# Side-chain changes in a minibinder for ribosomal protein bL12

The target is bacterial large ribosomal subunit protein bL12.

Target sequence: MSVLDLAELVKVLEKKFGVSAAAPAAPAAMPGANGSAEAVEEKTEFNVELTASGGNKIAVIKVVKEITGLGLKEAKDLVDGAPKAIKEGVPKADAETMKKKIEEAGGQVTLK

Starting binder: SFAYLFSPDELAEMLDIAAELLDEAPDRYRDNARNFAREVEPVARRHPRVARKLARVRRKLAQ

Predicted complex (target, then binder):
Amino acid sequence: MSVLDLAELVKVLEKKFGVSAAAPAAPAAMPGANGSAEAVEEKTEFNVELTASGGNKIAVIKVVKEITGLGLKEAKDLVDGAPKAIKEGVPKADAETMKKKIEEAGGQVTLK
Amino acid sequence: SFAYLFSPDELAEMLDIAAELLDEAPDRYRDNARNFAREVEPVARRHPRVARKLARVRRKLAQ
């Protein structure tokens, strides 16, 4: 018995089961789905990018430290390195809250 | 004004941050710390903890 024999068996099973089953539903609406999938902008998760710290850098550093949970040096480096992503993959409501807090501190934020 | 956006405890924390930044890179943060200290002064008059931390920042700015 060898690891290669097991890996071969797994491939055969995946071929028999997986090949056709996964596709159907997505293009159904589709048809034209390939162009209109719109991956778009019904996003439920966003990246929070600090684009500028403005004139109140100390307040922005404090808010970024709170949002990220990082130490002061790391939060400072993020703010000094703007434009920079400070959080990734967050729900829309949370991303908007973070954006608001940073903007109240004087920073500029983009949700991507 | 800016100071009304934050509680006295938050302003005290920001003053601690300013003091640390002035220790690490005074030339980079001097203007930001000076402007922040000016905005916090009215709050410091009513809150001794804020006043102590403001005084610390002002001493670093005078160096």

Every structure and binding effect described here is computed, not measured.

## Mutant 1: A25Y

Binder A25, in the loop between helices 1 and 2, has no steady target contact. Think of A25Y as a predicted upgrade to binding. The tyrosine packs on target K76, probably laying its ring along the lysine's hydrocarbon stem, and binder Y29, N32 and F36 gain contacts too. This mutant becomes the incumbent, the design to beat.

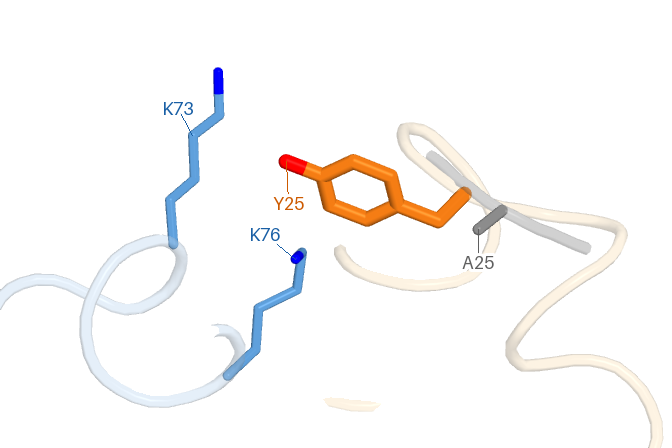
A25Y near target K73 and K76, with the old side chain gray, the new one orange and target residues blue. Here and below, any dashes link polar atoms that lie close in one sampled model; a bond that most other predictions lack is treated as absent in the text.

## Mutant 2: L5N

Binder loop residue L5 only grazes target E104. Once L5N is made, the binder is expected to grip about as tightly as the incumbent. The asparagine hydrogen-bonds to the backbone of target E104, but this may merely repay the cost of shedding water. The change is set aside.

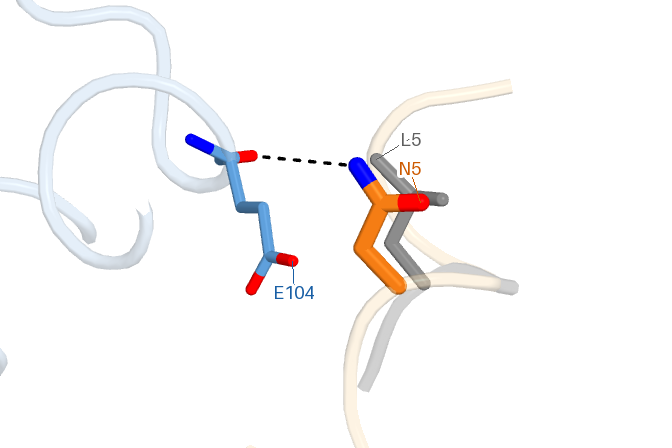
L5N beside target E104.

## Mutant 3: L5N and F36V

L5N, beside target E104, returns with a change in helix 2, where binder F36 packs on target I58. With both made, modelled binding rises. Binder N5 hydrogen-bonds to and packs on target E104, V36 keeps the target I58 contact, and F6 gains target V63. Since L5N alone is neutral, the gain probably comes from replacing the bulky ring, or from the combination. Both changes enter the incumbent.

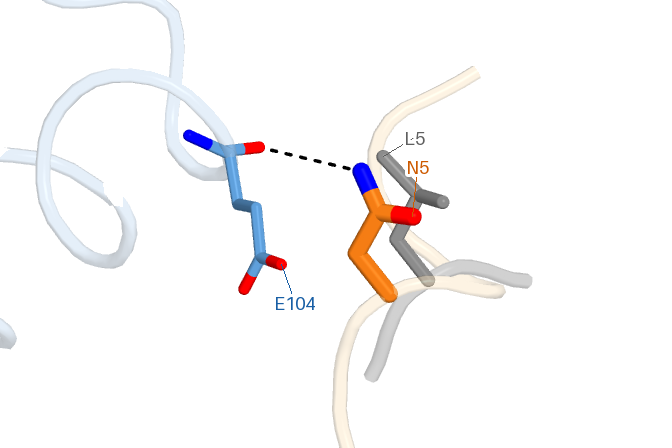
L5N beside target E104.

## Mutant 4: E13W

Binder E13, in helix 1, packs on target K62. Think of E13W as a large predicted downgrade. The tryptophan touches target K62, K65 and E66, while binder M14 loses target K62. A large ring may suit this charged patch less well than an acid, despite its wider reach. The incumbent stays.

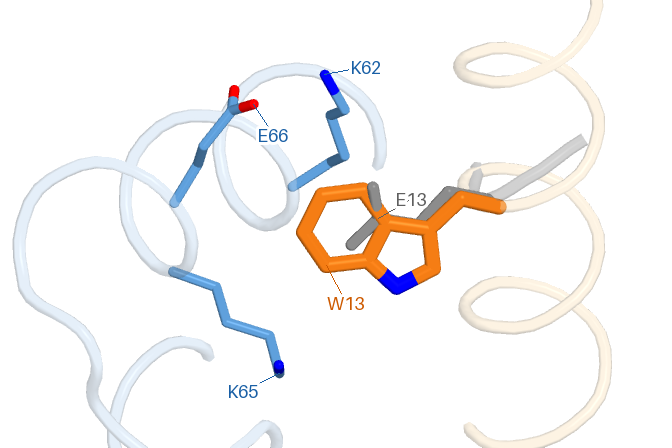
E13W with target K62, K65 and E66.

## Mutant 5: E10R and E13K

In helix 1, binder E10 and E13 both pack on target K62, and E10 forms a salt bridge with it. Once E10R and E13K are made, the predicted grip is far looser. Binder K13 still packs there, but R10 puts like charge beside target K62, and N5 loses target E104. Repulsion is a likely cause, though the two changes cannot be separated. Neither is kept.

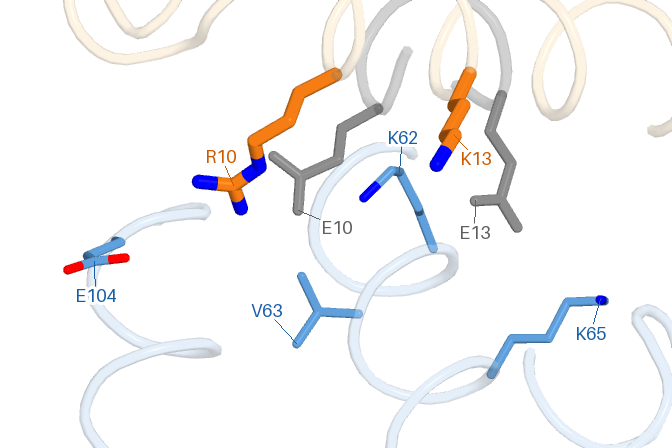
E10R and E13K with target K62, V63, K65 and E104.

## Mutant 6: A18I

Binder A18, in helix 1, packs on target I58. With A18I, computed binding drops sharply. No reliable bound arrangement emerges, suggesting that the branched side chain needs more room than this site offers. Alanine stays.

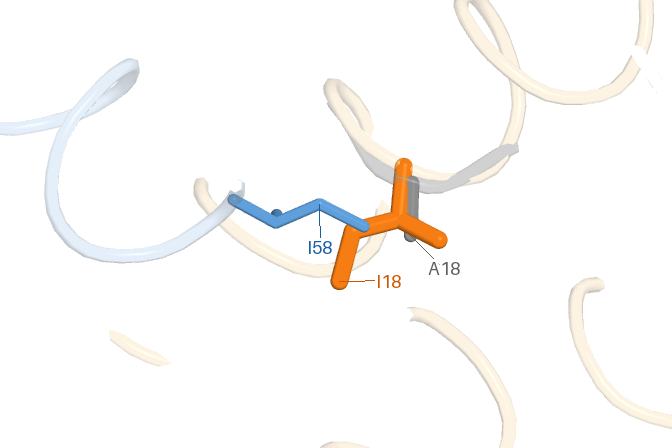
A18I laid onto the earlier design's pose, beside target I58.

## Mutant 7: R28A

Binder R28, in helix 2, forms a salt bridge with target D80. Think of R28A as neutral for predicted binding. The alanine makes no lasting contact, but binder Y29 gains target I61 and N32 hydrogen-bonds to the backbone of target K57. These may compensate, or the bridge may be worth little. The incumbent keeps R28.

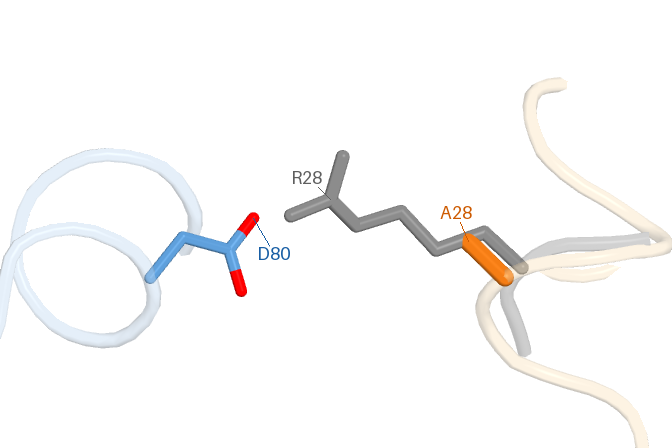
R28A near target D80.

## Mutant 8: Y25V

Binder loop residue Y25 packs on target K76. Once Y25V is made, the binder is expected to hold on far more loosely. Valine loses that contact, and binder L21 loses target I58. Like the original alanine, valine seems too short to reach the lysine. Tyrosine is retained.

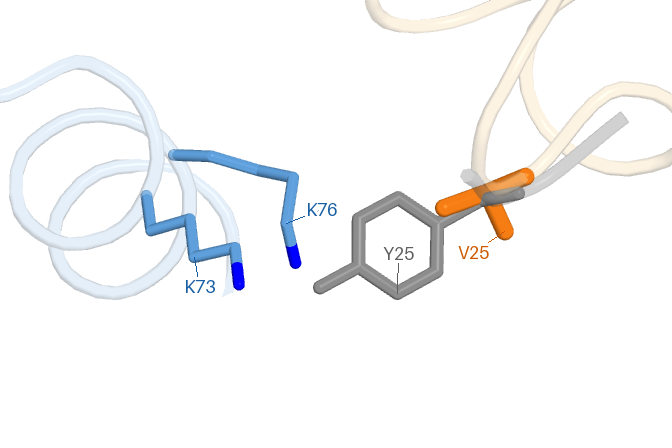
Y25V near target K73 and K76.

## Mutant 9: L21E

Binder L21, in helix 1, packs on target I58 and K76. With L21E, modelled binding falls steeply. The mutant has no dependable placement on the target. Although a lysine is close, burying a carboxylate against isoleucine probably costs too much. Leucine stays.

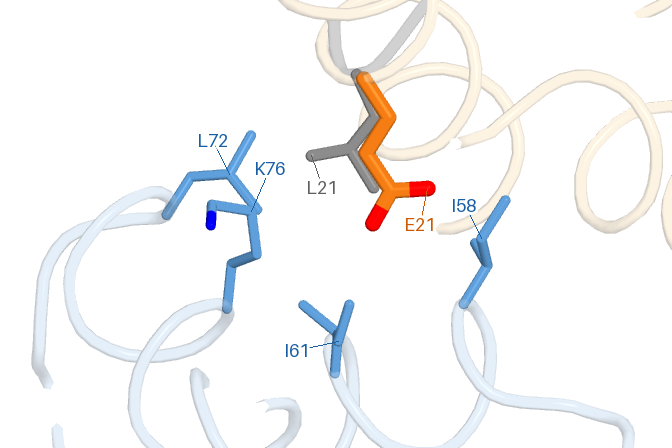
L21E laid onto the earlier design's pose, with target I58, I61, L72 and K76.

## Mutant 10: Y29P

Binder Y29, in helix 2, packs on target K57 and K76 and hydrogen-bonds to target D80. Think of Y29P as a major predicted downgrade. Its docking is uncertain. Proline lacks both the aromatic ring and the hydroxyl, and may also distort the helix. The incumbent stands.

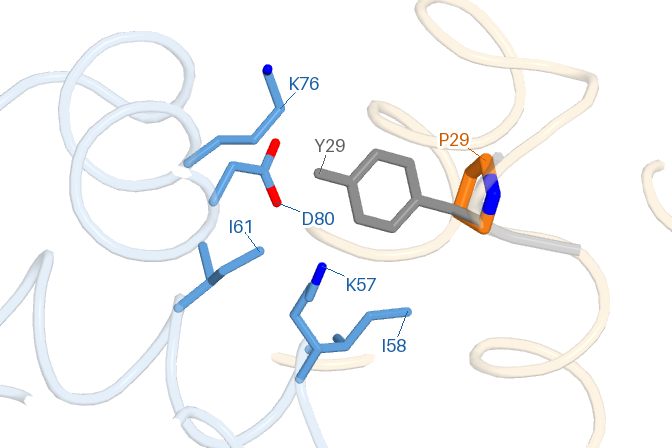
Y29P laid onto the earlier design's pose, with target K57, I58, I61, K76 and D80.

## Mutant 11: F6V

Binder loop residue F6 packs on target V63, E104 and A105. Once F6V is made, the computed grip is much weaker. Valine makes no steady contact, binder F2 loses target A59, and N5 loses target E104. The phenyl ring appears to anchor this whole segment, and it is retained.

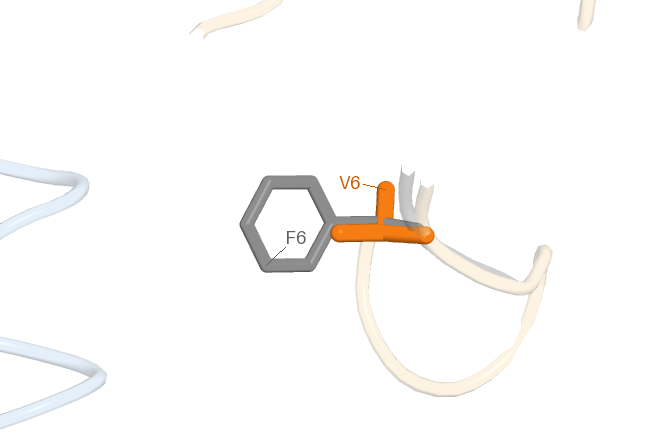
F6V, with the old binder laid onto the new pose and no target residue close enough to draw.

## Mutant 12: I17F and R28Y

Binder I17, in helix 1, packs on target I58, K62 and L72, while R28, in helix 2, pairs with target D80. With I17F and R28Y, predicted binding drops heavily. Binder F17 trades target I58 for I61, Y28 only brushes target K57 and D80, and E10 loses target K62. Because R28A is tolerated, crowding at position 17 is the likelier cause, though neither change is tested alone. Both are discarded.

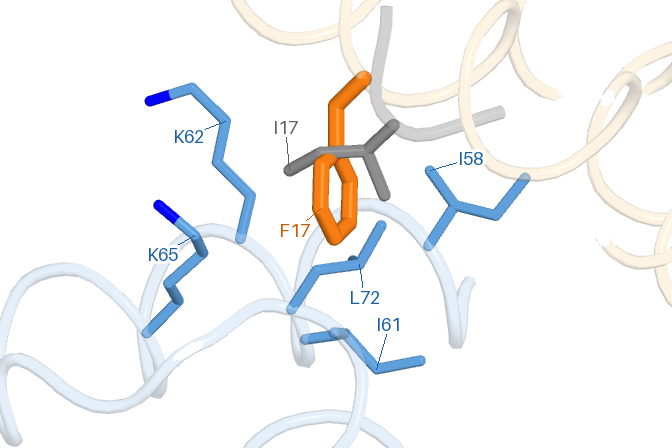
I17F with target I58, I61, K62, K65 and L72.

## Mutant 13: V36L

Binder V36, in helix 2, packs on target I58. Think of V36L as a predicted upgrade. Leucine touches the same residue and binder L21 loses it, so the contacts do not explain the gain. Leucine favors helices more than valine does, and may fit more easily than the original phenylalanine. L36 joins the incumbent.

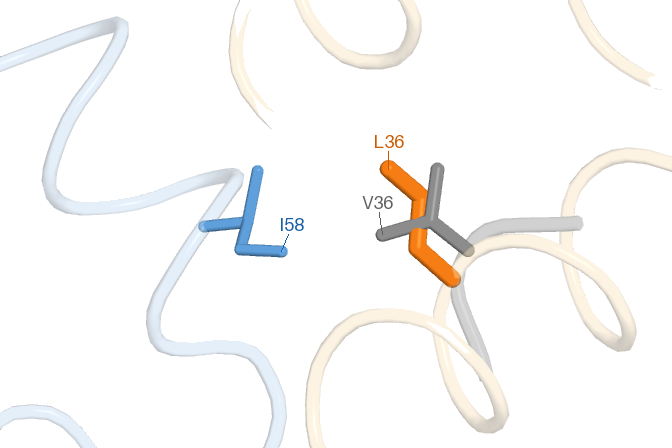
V36L beside target I58.

## Mutant 14: F6W

Binder F6 now packs on target V63, K101, E104 and A105. Once F6W is made, the expected grip is far looser. The binder shifts, with tryptophan packing on target K62, K65 and L72 and hydrogen-bonding to target E66. Binder F2 loses target A59 and N5 loses target E104. The site seems to need a ring of phenylalanine's size, so F6 stays.

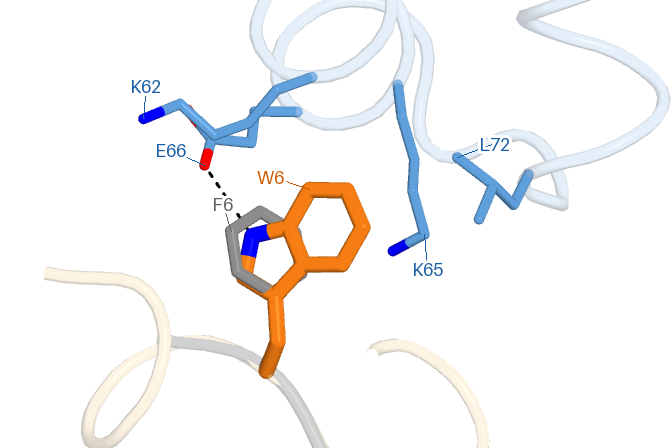
F6W with target K62, K65, E66 and L72, the old binder laid onto the new pose.

## Mutant 15: F6N and A33W

Binder F6 rests on target V63, K101, E104 and A105, while A33, in helix 2, just skims target I58. With F6N and A33W, modelled binding falls sharply. No convincing complex is found. Losing the phenyl ring could suffice, as F6V suggests, but tryptophan might also crowd target I58. Neither change is kept.

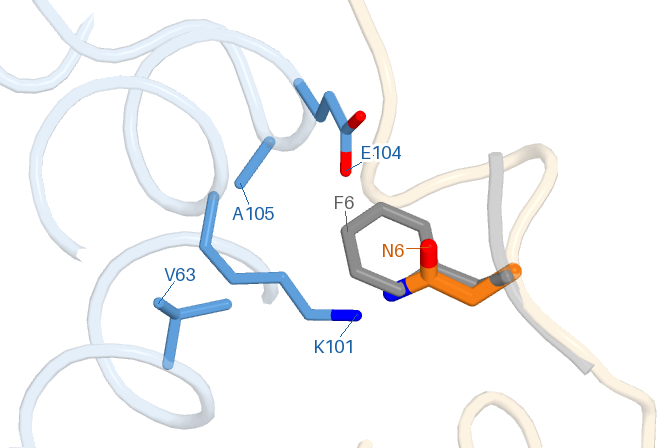
F6N laid onto the earlier design's pose, with target V63, K101, E104 and A105.

## Mutant 16: A18R

Binder A18 still lies against target I58. Think of A18R as a large predicted downgrade. As with isoleucine, the binder cannot be placed with confidence. Two chemically different replacements faring alike points to a shortage of space. The incumbent is unchanged.

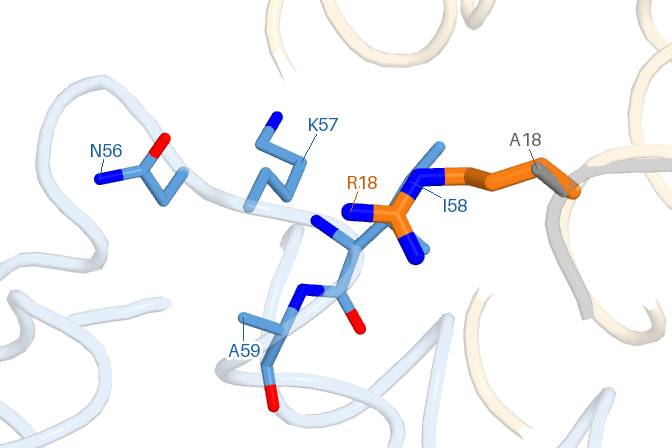
A18R laid onto the earlier design's pose, with target N56, K57, I58 and A59.

## What the target wants

The best design is mutant 13, which differs from the start by L5N, A25Y and F36L. Its interface is confidently modelled, and its predicted binding is far better than the starting binder's.

Final binder: SFAYNFSPDELAEMLDIAAELLDEYPDRYRDNARNLAREVEPVARRHPRVARKLARVRRKLAQ

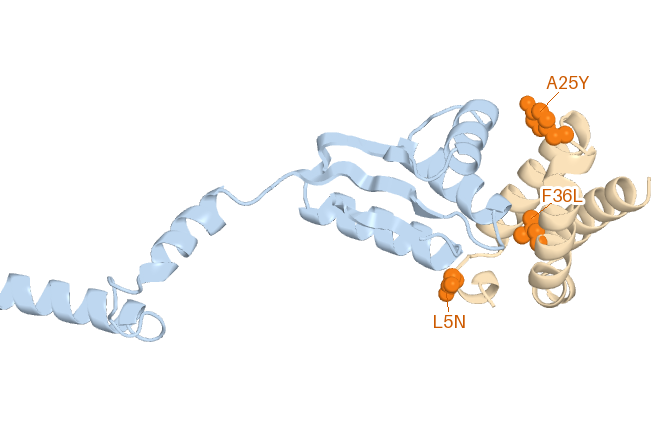
The final complex, with the target pale blue, the binder pale orange and side chains that differ from the start as orange spheres.

The predictions favor closely fitted nonpolar side chains around target I58 and L72: isoleucine at binder position 17, alanine at 18, and leucine at 21 and 36. Aromatic rings hold the flanks. Binder F6 fits against target V63, K101, E104 and A105, while Y25 and Y29 lie on target K76, with Y29 also hydrogen-bonding to target D80.

Near target K62, they favor keeping binder E10 and E13 acidic. Binder R28's salt bridge appears dispensable, and N5's backbone hydrogen bond brings no clear gain alone.

They argue against enlarging binder position 18, charging 21, shortening 25, or placing proline at 29. They also disfavor smaller or larger replacements for F6, tryptophan at 13, positive charges at 10 and 13 together, and probably a ring at 17.